A binder for this site has to handle two kinds of chemistry at once. The target, a bacterial HPt domain-containing protein, presents a mostly helical surface where leucines, a methionine and small residues lie beside charged side chains. Covering the greasy parts can strip water from the polar ones, which then need new partners.

Target sequence: MSDTPLLSVEETLERMSGDRDLLSSLFQLYMDDAPKKLRNLDEYADQGDFYQIERIAHSLKGASATVGATRLCQLAAELEKAAKAGSQEQMALLRSELGLTCDQTLESMREFCAGS

Starting nanobody: QVQLVESGGGSVQAGGSLRLSCAASGSVDSIKHMGWFRQAPGKEREGVAALLLSLSFPYYANSVKGRFTVSLDNAKNTVYLQMNSLKPEDTALYYCAASVSDRLVRGQPDKYAYWGQGTQVTVSA

Here is the predicted structure of the unmutated complex.
Amino acid sequence: MSDTPLLSVEETLERMSGDRDLLSSLFQLYMDDAPKKLRNLDEYADQGDFYQIERIAHSLKGASATVGATRLCQLAAELEKAAKAGSQEQMALLRSELGLTCDQTLESMREFCAGS
Amino acid sequence: QVQLVESGGGSVQAGGSLRLSCAASGSVDSIKHMGWFRQAPGKEREGVAALLLSLSFPYYANSVKGRFTVSLDNAKNTVYLQMNSLKPEDTALYYCAASVSDRLVRGQPDKYAYWGQGTQVTVSA
């Protein structure tokens, strides 16, 4: 699923009735929120707390869907499923991919906010 | 299927405070927004406050900005409305509402699919 876009800007803008300032505000909230969720995720993984991994994956999925961070949304959904299944190897792979994808996504959000 | 139950209404004197609660149950993962609406006798229902749940992004009607605060307790699937500095004009039946739409909604009642039964707030002069 590496072909899934990092950001689905046009679709997301349409859901915001074309309001670019609103979308920029939501991106700024997301840029503060997503790294905190990933840090919490790493802590839960260190504790072996699959339930909390599932909960934070669900939360990240929802936040990502809201802002059109489509690739992160997909990875978070996969992590949620892996946590429900107790698939530790799959969770470790998804956490690594989430970290890298988050960095790329936040950079794209910064570019969007700067070009406004 | 979403069910909403409000609580916390009552009577206070002007200048007082109340906290309303709205507990959601059923298909709570589908909820994208929760909002508070009010209707005074002889008036149309109006939006008071709303919250985009995934990012805790609030909306407030101009008449309540600075006095009311909306918040979420994710663990309890409960949205609160803290109402401070209450005025007689705030007297109304207050409703909790929920939207499952992917579109951002604010204080527009027609954008909300699920409604609570309402809780009365009465503010004496």

Structures and effects on binding all came from a model's computed view of the interface, and none was measured. Residues are numbered sequentially along each chain, without an antibody numbering scheme. Each design was built on the baseline, the best design up to that point, and compared with it.

At the start, the binder's CDR2 loop laid L52, L55 and F57 against the target's helices, while its S54 hydrogen-bonded to target T66. From CDR1, D29 bonded to target H58, and CDR3 met target E14, R15, M16 and L22.

The first design changed L to Y at position 55 in CDR2 and was a far poorer predicted binder. The leucine had nestled against target L26, Y30, A63 and T66. With tyrosine, the model could not place the binder reliably, which suggests that this spot had little room for a ring and its hydroxyl.

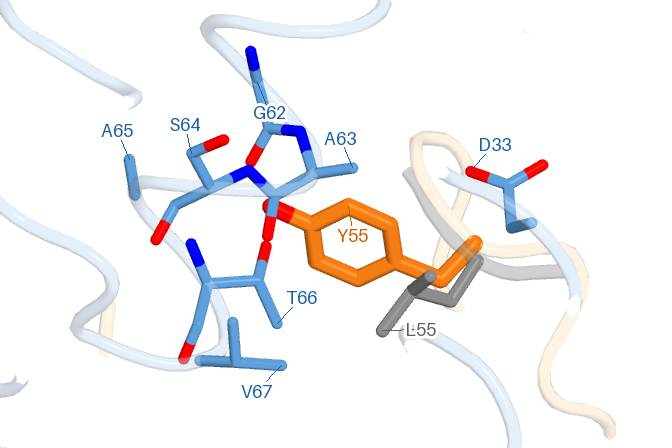
L to Y at position 55, laid onto the baseline pose near target D33, A63, T66 and V67, with the old side chain gray, the new one orange and target residues blue. Here and below, any dashes link polar atoms that lie close in one sampled model; only those that persist from model to model count as bonds in the text.

Changing R to N at position 103 and R to V at position 106, both in CDR3, gave a much poorer predicted binder. R103 had formed a salt bridge with target E14 and a hydrogen bond to its backbone, whereas R106 only grazed target L22. No dependable pose emerged. Losing the charge pair was a plausible cause, though the two changes could not be separated.

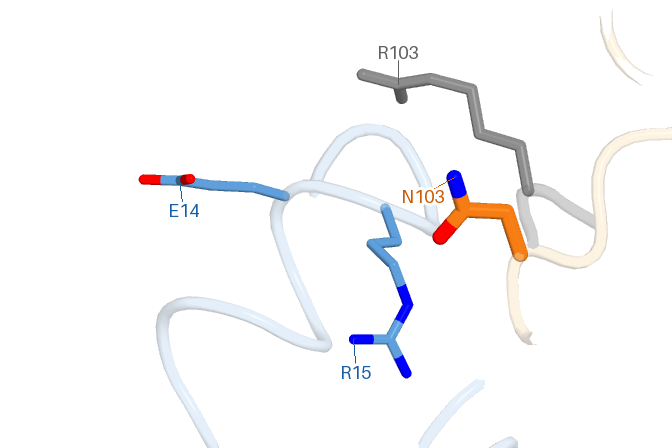
R to N at position 103, with target E14 and R15.

The next design combined D to Y at position 29 with R to N at position 103, and it was a poorer predicted binder. The tyrosine still leaned on target H58 but lacked the aspartate's hydrogen bond. The asparagine, short and neutral, rested against target R15 and made neither link to E14. Either loss could have mattered.

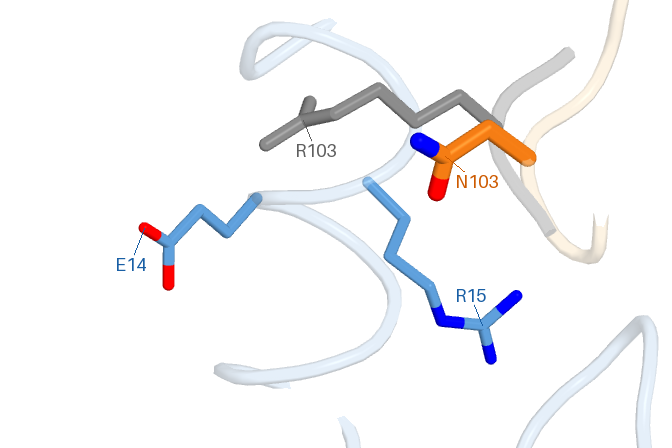
R to N at position 103, shown beside target E14 and R15.

S to A at position 54, together with V to L at position 100, also made a poorer predicted binder. Without a hydroxyl, the alanine could not keep the bond to target T66 and only brushed G62, A63 and T66. Binder L55 slipped off T66 too. Neither side chain at position 100 touched the target consistently, so the visible damage lay in CDR2.

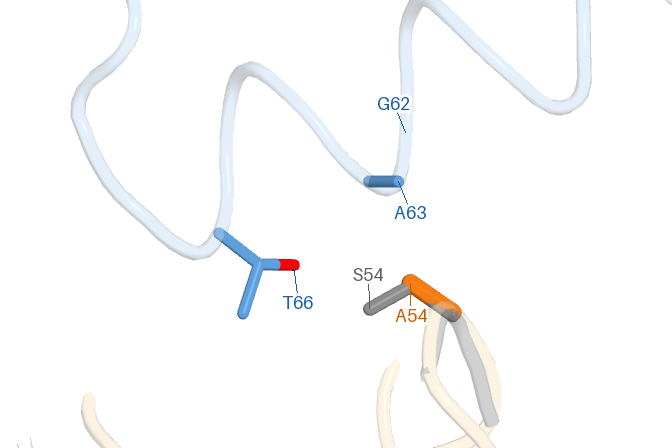
S to A at position 54, with target G62, A63 and T66.

With L to R at position 104 in CDR3, the design was a far poorer predicted binder. The leucine had covered target M16 and L22, and the arginine version had no trustworthy pose. A long, positive side chain may have been hard to accommodate beside those nonpolar residues and the target's own R15.

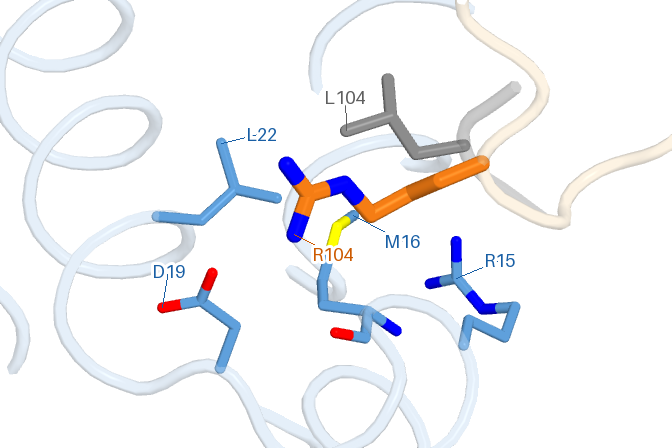
L to R at position 104, laid onto the baseline pose near target R15, M16, D19 and L22.

S to G at position 54, made alone, produced a much poorer predicted binder. The hydrogen bond to target T66 gave way to faint contact with S59, G62, A63 and T66. This pointed to the serine's hydroxyl as a useful anchor, although glycine may also have loosened the loop.

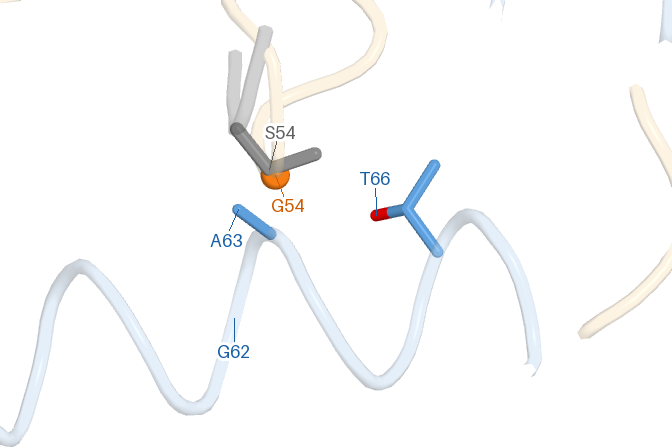
S to G at position 54, with target G62, A63 and T66.

A design carrying D to Y at position 29 and R to E at position 103 was a far poorer predicted binder. The tyrosine stayed against target H58 and bonded to it through its own backbone. The glutamate, now sharing the charge of target E14, lost both links to it and merely skimmed R15. CDR2 shifted as well: S54 traded its bond to target T66 for contact with A63, and L55 left target L26 and T66 while reaching D33. Charge repulsion may have helped unsettle the whole interface.

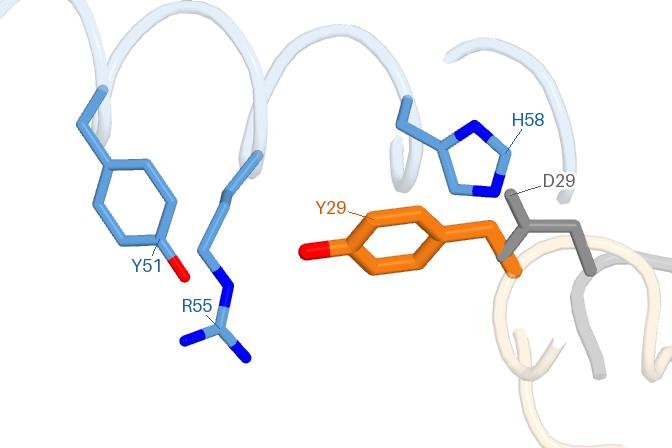
D to Y at position 29, with target Y51, R55 and H58.

Pairing S to A at position 54 with S to G at position 56 yielded a much poorer predicted binder. The alanine sat against target A63 with no bond to T66, and position 56 had no lasting target contact before or after. Binder L55 lost T66, and over in CDR3, D102 lost its backbone bond to target R15 and R103 its salt bridge to E14. A local disturbance seemed to have spread between loops.

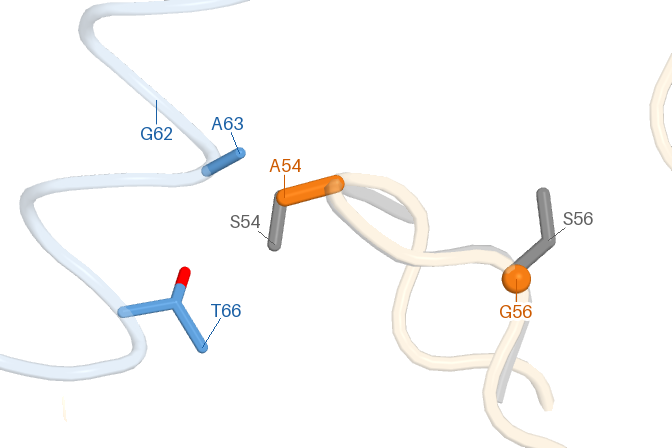
S to A at position 54 and S to G at position 56, with target G62, A63 and T66.

L to W at position 55 made the nanobody a far poorer predicted binder. As with tyrosine, the leucine's fit against target L26, Y30, A63 and T66 gave way to an uncertain pose. Since tryptophan is largely hydrophobic, size and shape looked like the shared problem.

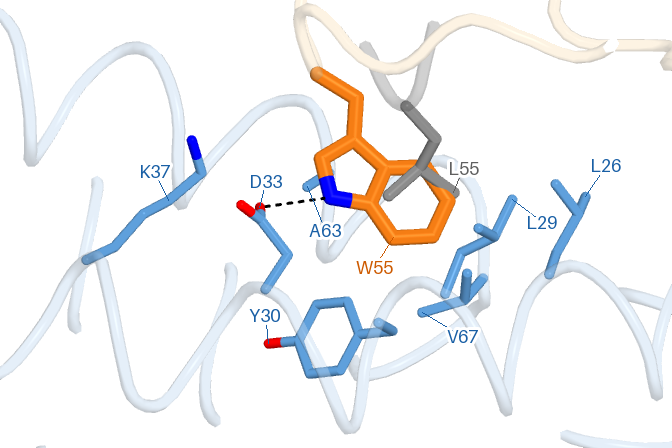
L to W at position 55, with target L26, L29, Y30, D33 and A63.

Changing L to Q at position 104 gave a better predicted binder. The glutamine kept the leucine's contact with target L22 and, instead of packing on M16, hydrogen-bonded to that residue's backbone. The main chains of binder Q104 and target R15 also bonded, and binder D102 settled against R15. A neutral amide probably suited this border between greasy side chains and exposed backbone, offering hydrogen bonds without arginine's charge or length. This design became the baseline.

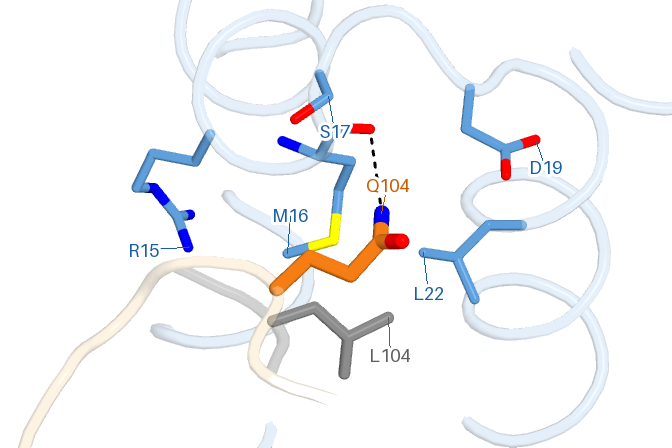
L to Q at position 104, with target R15, M16, S17, D19 and L22.

On that background, L to W at position 52 in CDR2 was a better predicted binder, and it too was carried forward. The leucine had touched target L26 and T66, and the tryptophan kept both while extending to M16. Binder L55 exchanged contact with target T66 for D33. Unlike position 55, this position apparently had spare nonpolar surface for a broad ring to cover.

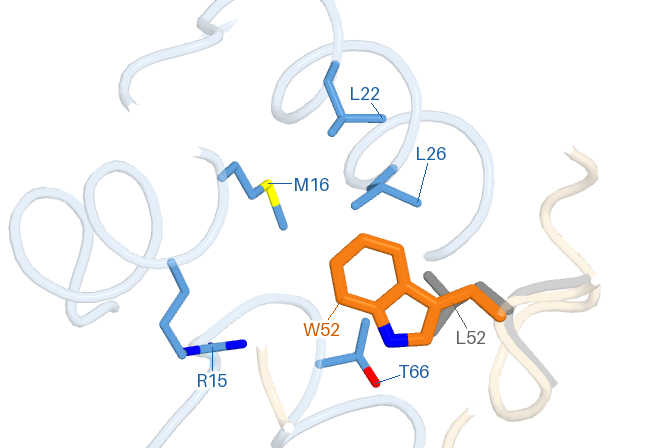
L to W at position 52, with target R15, M16, L22, L26 and T66.

When S to G at position 54 was tried on the new baseline, the result was a poorer predicted binder. The bond to target T66 again disappeared, leaving only glancing contacts. Binder D29 also stopped packing on target H58, and binder L55 on target L29. The penalty was smaller than before, but the serine still seemed to steady the interface.

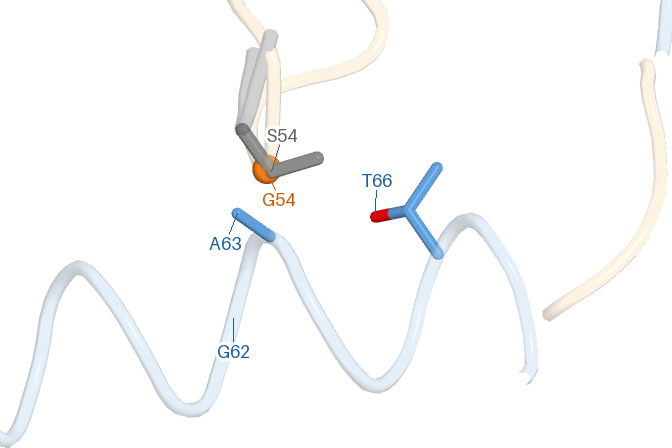
S to G at position 54, shown near target G62, A63 and T66.

S to G at position 56 alone left the design about as good a predicted binder as the baseline, and it was not kept. Neither residue held a contact with the target. This hinted that position 54 drove the earlier paired result, though the background had changed since.

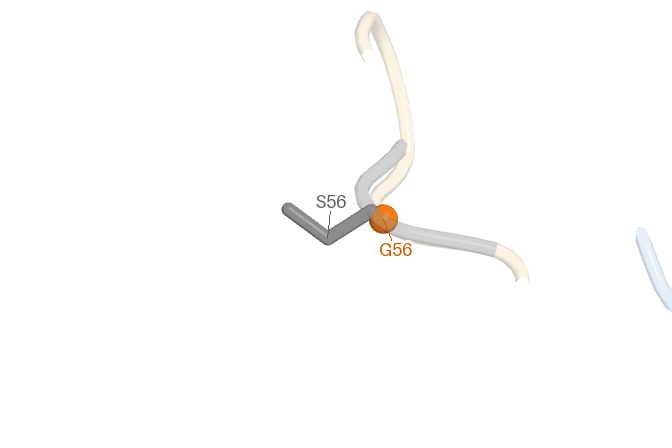
S to G at position 56, with no target residue close enough to be drawn.

Two changes together, K to W at position 32 in CDR1 and D to N at position 102 in CDR3, made a better predicted binder. The lysine had no regular partner, whereas the tryptophan lay against target G62, where the absence of a side chain can let a ring approach the helix. The asparagine kept the backbone bond to target R15 and added both packing and a hydrogen bond at T66. Its amide can donate hydrogen bonds, which a charged aspartate side chain cannot. Neither change was tested alone, and both entered the baseline.

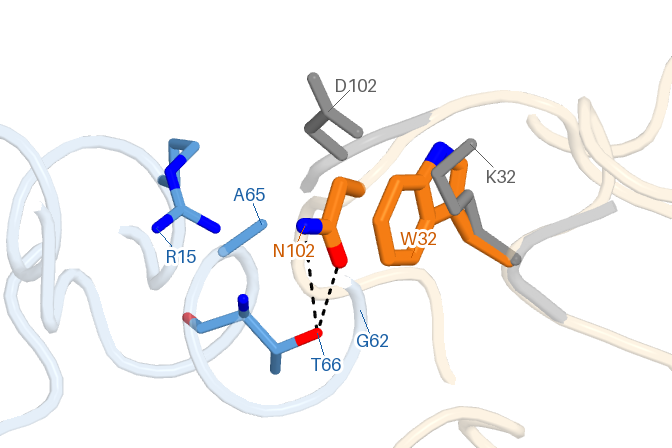
D to N at position 102 and K to W at position 32, with target R15, G62, A65 and T66.

F to I at position 57 with Q to S at position 104 was a poorer predicted binder. The phenylalanine had spanned target L22, L26 and L29, but isoleucine reached only L26. The serine preserved the main-chain bond with target R15 yet fell short of L22. Binder D29 also lost its packing on target H58, and binder L55 on target L26. Both smaller side chains uncovered nonpolar surface, so either could have contributed.

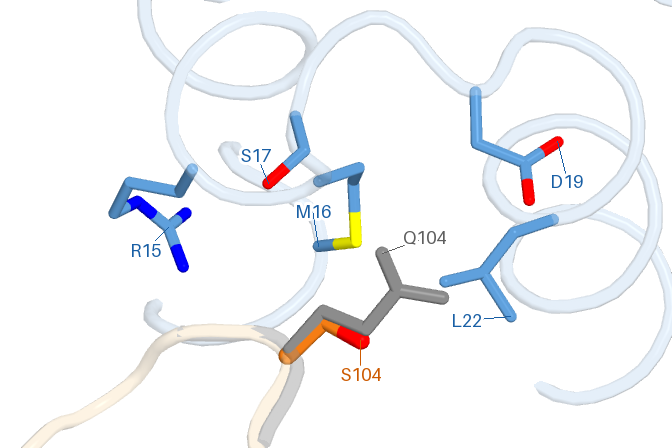
Q to S at position 104, with target R15, M16, S17, D19 and L22.

Reverting W to L at position 52 gave a far poorer predicted binder. The leucine held target L26 and T66 but missed M16. Binder L55 regained target T66 and binder N102 gained packing on R15, but N102 lost both of its T66 contacts, and R103 lost its bond to the backbone of target E14. The tryptophan therefore seemed to support CDR3 as well as cover the target.

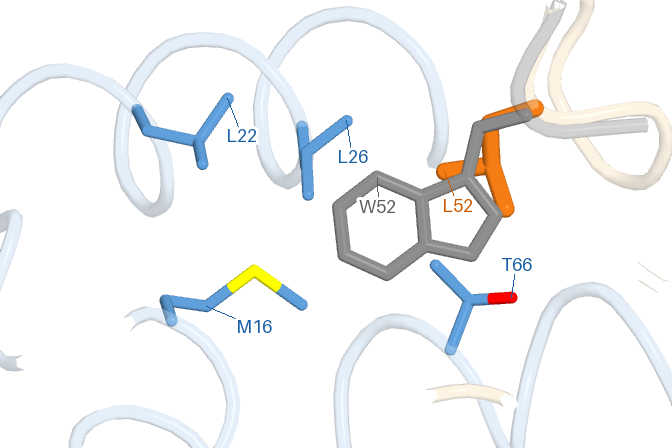
W to L at position 52, with target M16, L22, L26 and T66.

The best design overall carried K to W at position 32, L to W at position 52, D to N at position 102 and L to Q at position 104. It was a far better predicted binder than the start, with a confidently modelled interface that also included a salt bridge from binder R106 to target D19.

Final sequence: QVQLVESGGGSVQAGGSLRLSCAASGSVDSIWHMGWFRQAPGKEREGVAALWLSLSFPYYANSVKGRFTVSLDNAKNTVYLQMNSLKPEDTALYYCAASVSNRQVRGQPDKYAYWGQGTQVTVSA

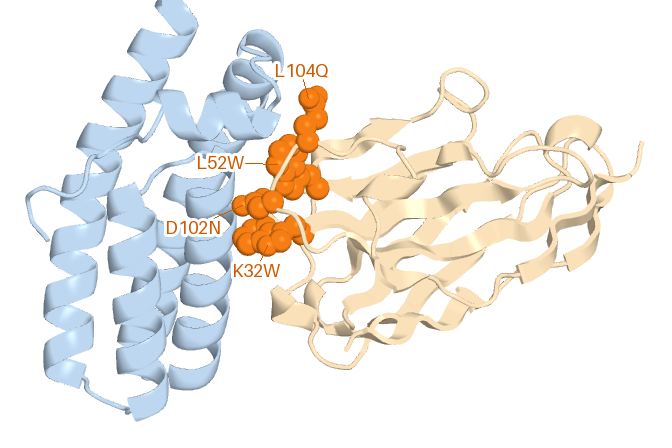
The whole final complex, with the target pale blue, the binder pale orange and side chains that differ from the start as orange spheres.

For this target, the predictions favored a hydrophobic CDR2 with carefully sized side chains: tryptophan at position 52 over target M16, L26 and T66, leucine at 55 among target L26, L29, Y30 and A63, and probably phenylalanine at 57 across the target's leucines. Around that core, they favored serine at 54 bonding to target T66 and a neutral glutamine at 104 beside target R15 and L22. Paired changes gave less direct support for arginine at 103 facing target E14, aspartate at 29 facing target H58, and tryptophan at 32 together with asparagine at 102. They argued against large aromatic rings at 55, arginine at 104, shrinking 52 back to leucine, and removing the hydroxyl at 54 or the positive charge at 103.